# Shaping a nanobody against DinB

The target is the damage-inducible protein DinB from Planctomycetota.

Target sequence: MDSITLIRETHCWMRWLTGRTLDAASALPDADFRREFPIGSGSVHGTLTHLLGAERIWMNAIHGNATAVMASTEEFPSIDSIRNGWPVIRGAWDTYLSQLTDDECSRVIMRVRDGKEVRQLVRDIVVQLPTHALYHNAQMSFMFRQMGHSLPDSSWILWRREQLAQTK

Starting nanobody, numbered sequentially rather than by an antibody scheme: QVKLEESGGGLVQAGGSLRLSCAASGRTSSIILTGWFRQTPGKERELVAAISSRGGGTHYADSVKGRFTISRDNAKSTVYLQMNSLKPEDTAVYYCAALLKKNMKAYWGPGTQVTVSS

The two are predicted to dock like this:
């Protein structure tokens, strides 16, 4: 499996992982969805909004858009608003990844943070998204557990097992 | 400042074809991606196909690969969805959505009904 194929598969895994978390979040009472914890982006609401926002911010970076604004919970006030807003952003990612090449992976994105130039490779951005999603999914798993709920196991190895079973 | 209008929906028999059009007006040069989505009663909108304004990138849902084709006419600011070999399962309201460069927010059309009869 070449690196670009692996990258595409990790994004498929990320979609499966976050989709299962979205389903679980949709089943929460609204108060639990918004409940604040001393971790991550504060709540399941805030953390899902942050995940959507990260996908949008990095797509902006890929397109050279310096004026991009991080998603906020005011912009996405409900689980329905998140579920309705996320698919078009993911469509942009799917379209981009379908055309991804080794040359594009080596492209340097120049950004300014706190007055300093920051250099980031496209390859690192496309790897950042699924690893970032898993990181925050673990934080949401903590939140769910504190509220007496649970998230399904959405690990990479479980997803791979299911994919291999389907190809037989 | 982008307005989208879908057209081309209707009733068609299984195995038939339709072509949907999404005409964009306003600040159309700011569009970075246009997508077609569909929704059946009781379900959420799902991505059907998407096309970027740059690089020629396209993406299709697995359920429509090989049957549907998305394309763009930049002179008309219009995105098309050619739907061939239609199945009753393709019956849905089809929505066009655009993602704009400046704000990266989705702008949606009002939708067009596609009904595929057996």
């Amino acid at each position: 499996m070449d690196s670009i194929t692996l990258i595409r598969e990790t994004h498929c895994w990320m979609r499966w992982l976050t989709g299962r978390t979205l389903d679980a979040a949709s089943a929460l009472p609204d108060a639990d969805f918004r409940r604040e914890f001393p971790i991550g982006s504060g709540s399941v609401h805030g953390t899902l909004t942050h995940l959507l926002g990260a996908e949008r911010i990095w797509m902006n970076a890929i397109h050279g858009n310096a004026t991009a604004v991080m998603a906020s919970t005011e912009e996405f006030p409900s689980i329905d608003s998140i579920r309705n807003g996320w698919p078009v952003i993911r469509g942009a990612w799917d379209t981009y990844l379908s055309q991804l090449t080794d040359d594009e992976c080596s492209r340097v994105i120049m950004r300014v943070r706190d007055g300093k130039e920051v250099r980031q490779l496209v390859r690192d951005i496309v790897v950042q998204l699924p690893t970032h999603a898993l990181y925050h999914n673990a934080q949401m798993s903590f939140m769910f557990r504190q509220m007496g709920h649970s998230l399904p196991d959405s690990s990479w190895i479980l997803w791979r097992r299911e994919q291999l079973a389907q190809t037989k | 400042q982008v307005k989208l209008e879908e057209s081309g929906g209707g009733l068609v028999q299984a195995g038939g074809s339709l072509r949907l059009s999404c005409a964009a007006s306003g600040r159309t040069s700011s569009i970075i991606l246009t997508g077609w989505f569909r929704q059946t009663p009781g379900k959420e909108r799902e991505l059907v196909a998407a096309i970027s304004s740059r690089g020629g990138g396209t993406h299709y849902a697995d359920s429509v690969k090989g049957r549907f084709t998305i394309s763009r006419d930049n002179a008309k600011s219009t995105v098309y969805l050619q739907m061939n070999s239609l199945k009753p399962e393709d019956t849905a309201v089809y929505y066009c959505a655009a993602l704009l460069k400046k704000n990266m927010k989705a702008y949606w059309g009002p939708g067009t009904q596609v009904t595929v009869s057996s």

Every structure and effect described here comes from computed predictions, not from measurement.

## CDR3 and CDR2 along the target's helices

The replacement L99F, in the nanobody's CDR3 loop, is predicted to impair binding severely. Leu99 rests against the target's Val88, whereas with phenylalanine the complex has no reliable modelled arrangement. The ring may be too bulky for this spot. The starting design remains the current lead.

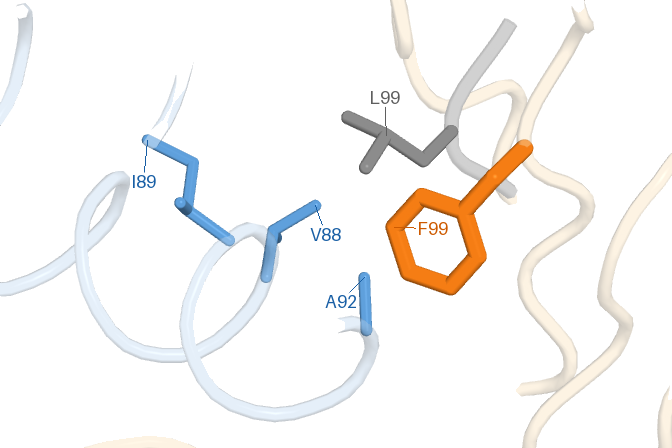
L99F is shown with the old side chain in gray, the new one in orange, and target Val88, Ile89 and Ala92 in blue. Here and below, any dashes link polar atoms that lie close in one sampled model; the text follows the consensus of the predictions, so the two can differ.

In CDR2, G57I is predicted to improve binding. Glycine only grazes target Thr95, Ser98 and Gln99, while isoleucine settles against Gln99, probably filling space that glycine leaves empty. Nearby, binder His59 loses its hydrogen bond to target Asp94 but gains contact with Thr95. This design becomes the current lead.

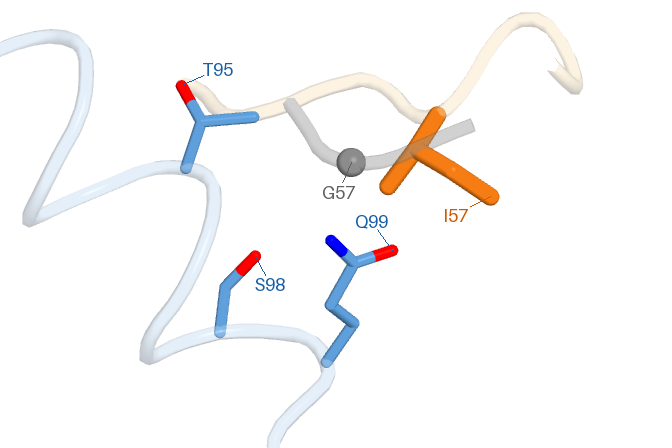
G57I is shown beside target Thr95, Ser98 and Gln99.

## The CDR3 tip and a site in CDR1

N103T, in CDR3, is predicted to improve binding greatly and is carried forward. Neither residue makes more than glancing contact, so the benefit seems to come through its neighbours. The backbone of binder Lys102 now hydrogen-bonds to target Asn60, while that of binder Lys101 releases target Asn65. Binder Leu99 also reaches target Ile89, and binder Ile57 meets target Thr95. Threonine branches close to the backbone and may favor a better-fitting loop shape.

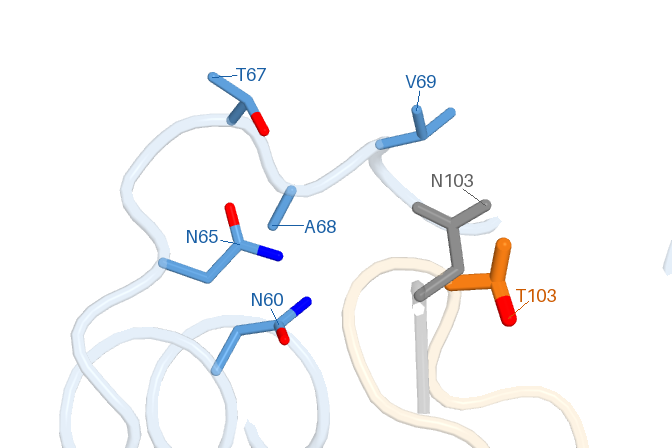
N103T is shown with target Asn60, Asn65, Thr67, Ala68 and Val69.

Next door, the charge reversal K102E is predicted to impair binding sharply. Lys102 bonds to target Asn60 through its backbone and lies against Asn65, whereas glutamate only brushes both. Losing that anchor is a plausible cause, and lysine stays.

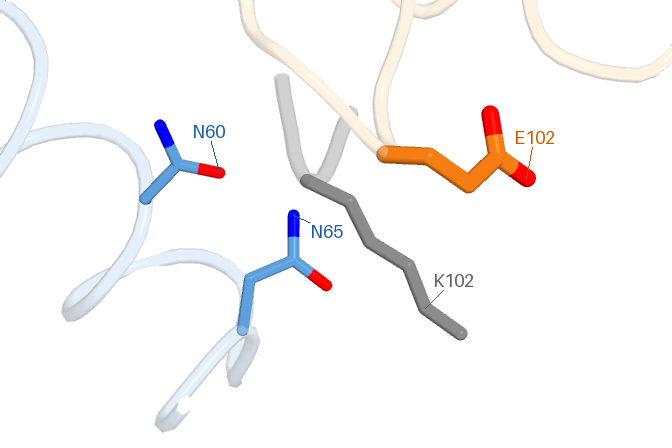
K102E is shown near target Asn60 and Asn65.

The CDR1 replacement S29F is predicted to impair binding heavily and is dropped. Neither side chain touches the target consistently, so local contacts offer no explanation. The effect may be indirect: the contacts that binder Ile57, Leu99 and Lys102 gained with N103T disappear, although other CDR3 contacts form.

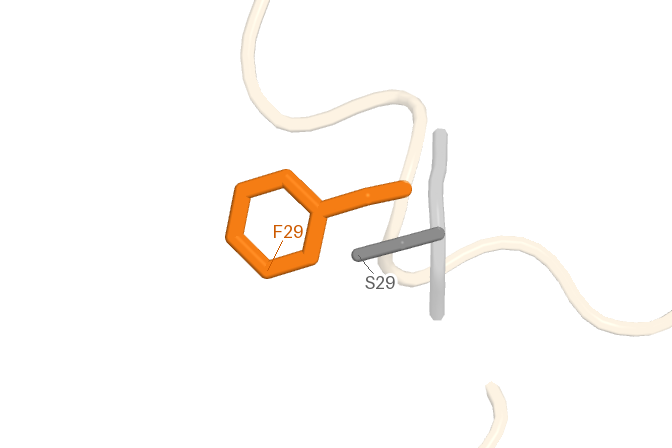
S29F is shown with no target residue close enough to draw.

Back in CDR3, K102T is predicted to impair binding by a wide margin. The backbone at this position bonds to target Asn65 instead of Asn60, and binder Leu99 loses touch with target Ile89. The current lead stands.

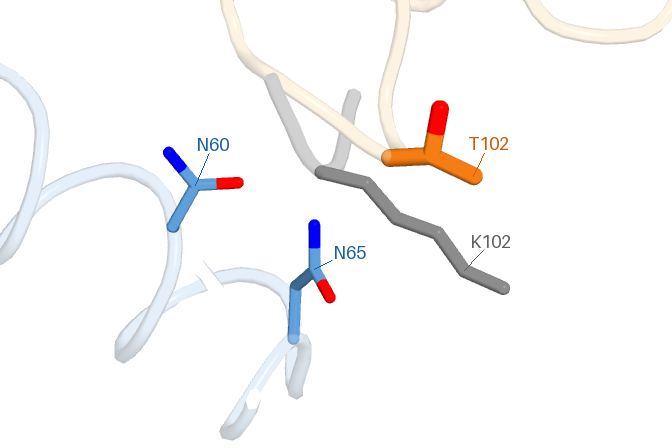
K102T is shown with target Asn60 and Asn65.

An aromatic ring at the same position, K102Y, is also predicted to impair binding strongly, and lysine is again retained. The backbone bond moves to target Asn65, and binder Met104 gains contact with target His63. Glutamate, threonine and tyrosine differ widely in chemistry, yet each gives up the Asn60 bond, which suggests that the placement of the loop is what suffers.

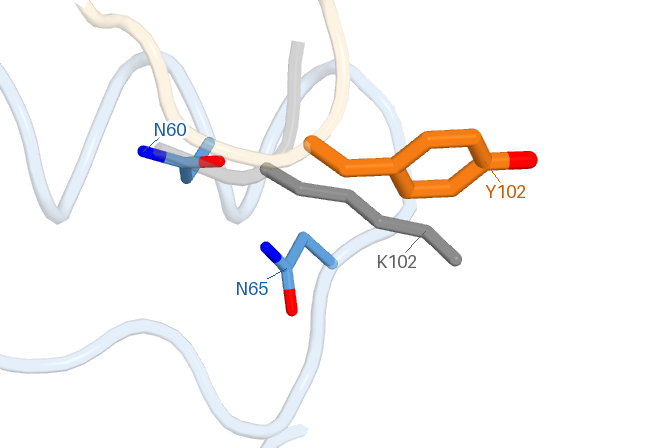
K102Y is shown alongside target Asn60 and Asn65.

## CDR3 from Val88 to the target's loop residues

A106S, near the end of CDR3, is predicted to improve binding and joins the current lead. Serine sits against target Val88 just as alanine does. The gains lie elsewhere: the backbone of binder Thr103 bonds to target Arg56, and Trp108 in the binder's framework meets target Pro87. A small polar residue may adjust how the loop sits without crowding Val88.

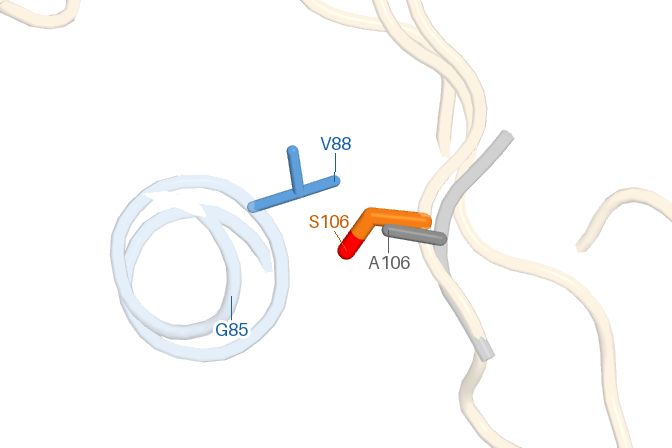
A106S is shown next to target Gly85 and Val88.

With K105R, predicted binding is essentially unchanged. Lysine scarcely reaches target Glu75, while arginine forms a salt bridge with it. Charged groups must shed water to pair, which may offset the gain. The replacement is not adopted here.

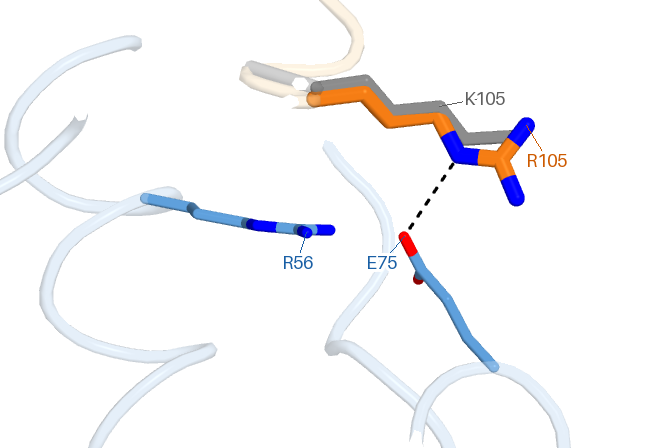
K105R is shown with target Arg56 and Glu75.

S106P is predicted to impair binding drastically, so serine stays. Proline still contacts target Val88, but the gains that came with serine vanish, and the backbone of binder Lys102 switches from target Asn60 to Asn65. Proline restricts the backbone and lacks an amide hydrogen, so it probably distorts the loop.

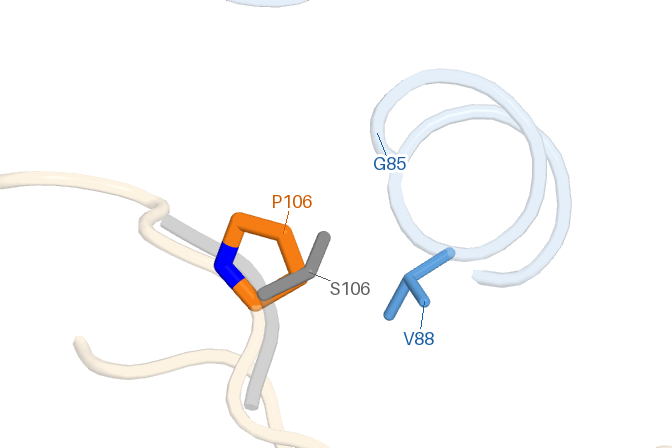
S106P is shown beside target Gly85 and Val88.

K102E, now made in the lead carrying Ser106, is predicted to leave binding about the same. Position 102 trades its bond to target Asn60 for backbone bonds to Thr67 and to the backbone of Ala68. Binder Lys101 takes over the Asn60 bond and binder Met104 reaches Ala68, though binder Thr103 releases target Arg56. This alternative network may explain why a previously damaging replacement is tolerated when the only other difference is A106S. The current lead keeps lysine.

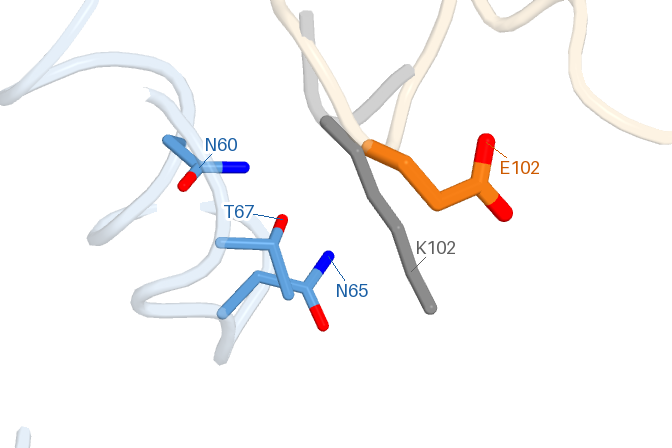
K102E is shown with target Asn60, Asn65 and Thr67.

At the base of CDR3, A98S has little predicted effect on binding and is not kept. Alanine and serine both merely skim target Val88, and the hydroxyl finds no partner on the target.

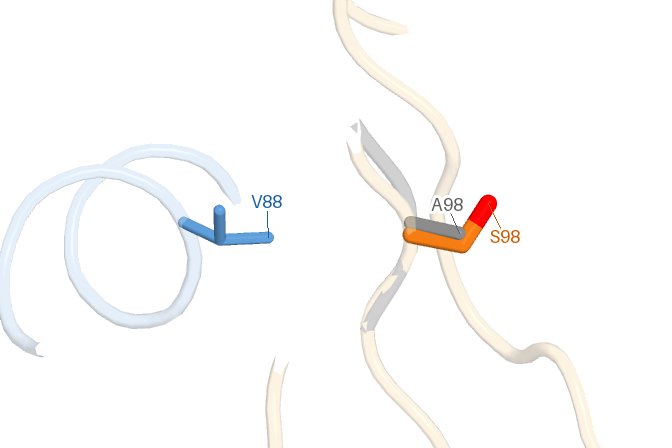
A98S is shown near target Val88.

The larger replacement A98Y likewise leaves predicted binding level. Tyrosine hardly engages target Val88 either, suggesting that this side chain points away from the interface. The CDR3 tip adopts the alternative bonds to target Asn60, Thr67 and Ala68, while binder Leu33 and Ala97 lose contact with target Gly91 and Val88, respectively. Alanine stays.

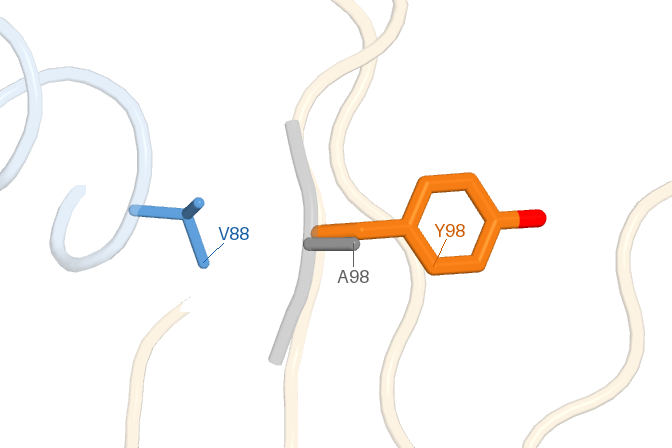
A98Y is shown with target Val88.

T103R is predicted to impair binding, and the current lead keeps threonine. The backbone bond to target Arg56 gives way to a faint contact. Repulsion between the arginines or the loss of threonine's influence on loop shape could be responsible, since losing that bond is tolerated in the preceding K102E design.

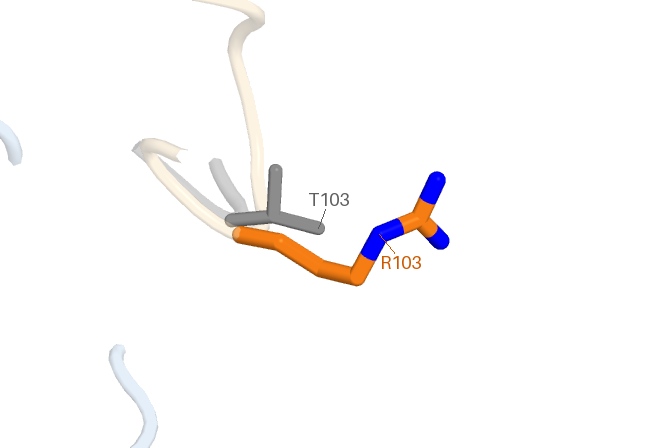
T103R is shown with no target residue near enough to draw.

L99W is predicted to impair binding severely and is discarded. Leucine nestles against target Val88 and Ile89, but tryptophan yields no dependable model of the complex. Together with L99F, this suggests that the patch suits a branched aliphatic side chain and cannot accommodate a large rigid ring.

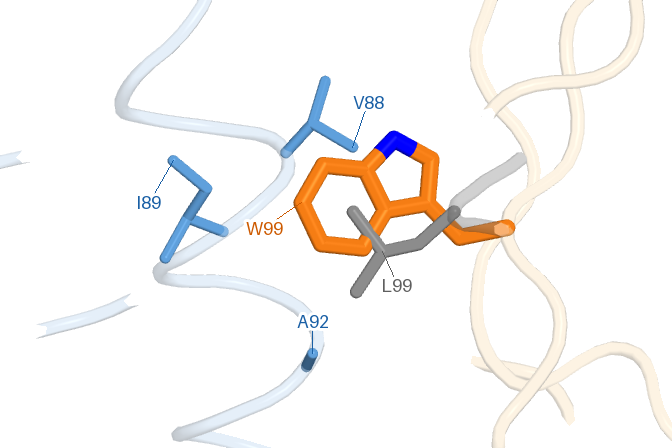
L99W is shown with target Val88, Ile89 and Ala92.

## Across the three CDR loops

The combination I32L+S52T+K102E+K105R is predicted to improve binding and becomes the current lead. In CDR1, Leu32 leans on target His63 as isoleucine did, and in CDR2, Thr52 remains as marginal to target Thr95 as serine was. Binder Glu102 brings back the alternative network, bonding to target Thr67 and Ala68 while binder Lys101 holds Asn60. Binder Arg105 pairs with target Glu75, though it also approaches the positive charge of target Arg56. Binder Leu33 loses target Gly91, and binder Thr103 loses its Arg56 bond. K102E and K105R are each neutral alone in this background and the other two are not tested separately, so no single replacement can take the credit.

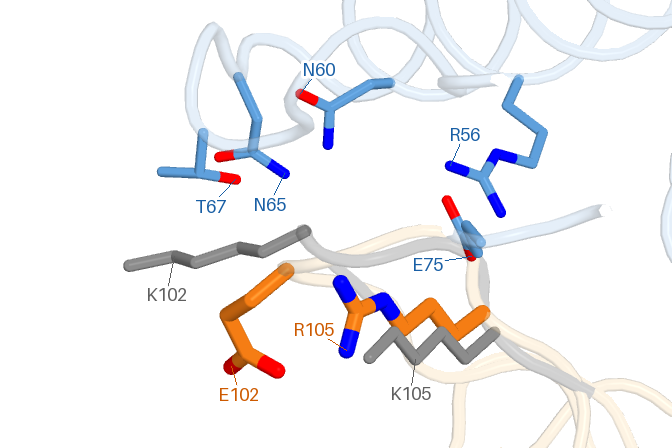
K102E+K105R is shown with target Arg56, Asn60, Asn65, Thr67 and Glu75.

Shortening the acidic side chain with E102D makes no appreciable difference to predicted binding. Aspartate preserves the bonds to target Thr67 and Ala68, as might be expected for bonds made through the binder's backbone. Glutamate is retained.

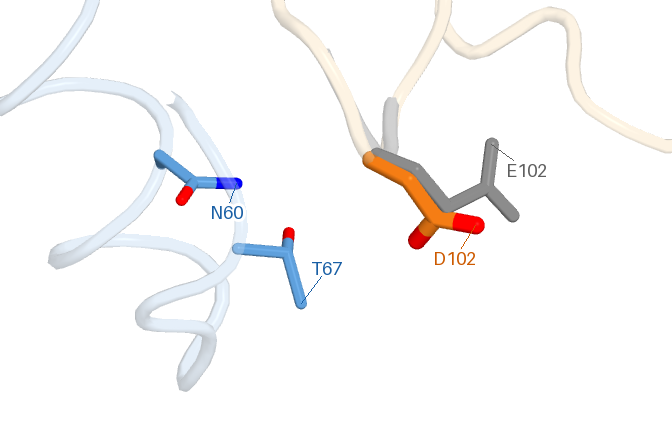
E102D is shown near target Asn60 and Thr67.

## The whole interface

The best design overall carries I32L+S52T+G57I+K102E+N103T+K105R+A106S. Its interface is modelled with confidence, and it is predicted to bind far better than the starting nanobody.

Final sequence: QVKLEESGGGLVQAGGSLRLSCAASGRTSSILLTGWFRQTPGKERELVAAITSRGGITHYADSVKGRFTISRDNAKSTVYLQMNSLKPEDTAVYYCAALLKETMRSYWGPGTQVTVSS

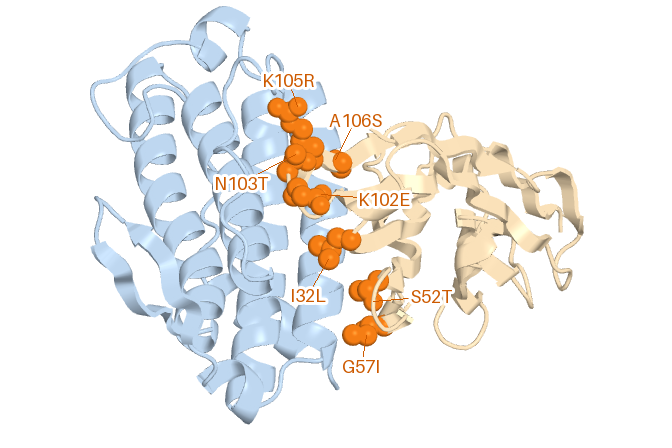
The final complex is shown with the target in pale blue, the binder in pale orange, and side chains that differ from the start as orange spheres.

The predictions favor a binder that covers target Pro87, Val88 and Ile89 with closely fitting, mostly hydrophobic side chains. Binder Phe37, Ala97, Leu99 and Trp108 provide that cover, with leucine preferred at 99 and a small serine at 106. Farther along the helix, binder Leu33 and His59 meet target Thr95, and isoleucine at 57 is favored over glycine beside target Gln99. At the other end, binder Glu44 supplies a negative charge for target Arg83.

Around target Asn60, the predictions favor a CDR3 tip placed to make backbone hydrogen bonds, with threonine at 103 and the flexible, hydrophobic Met104 lying across target Arg56, Met59 and Asn60. Glutamate or aspartate suits binder position 102 in the final setting, and arginine at 105 can pair with target Glu75, though it brings no predicted gain alone. The choices to avoid in the binder are large aromatics at 99, phenylalanine at 29, arginine at 103, proline at 106, and glutamate, threonine or tyrosine at 102 while position 106 is still alanine.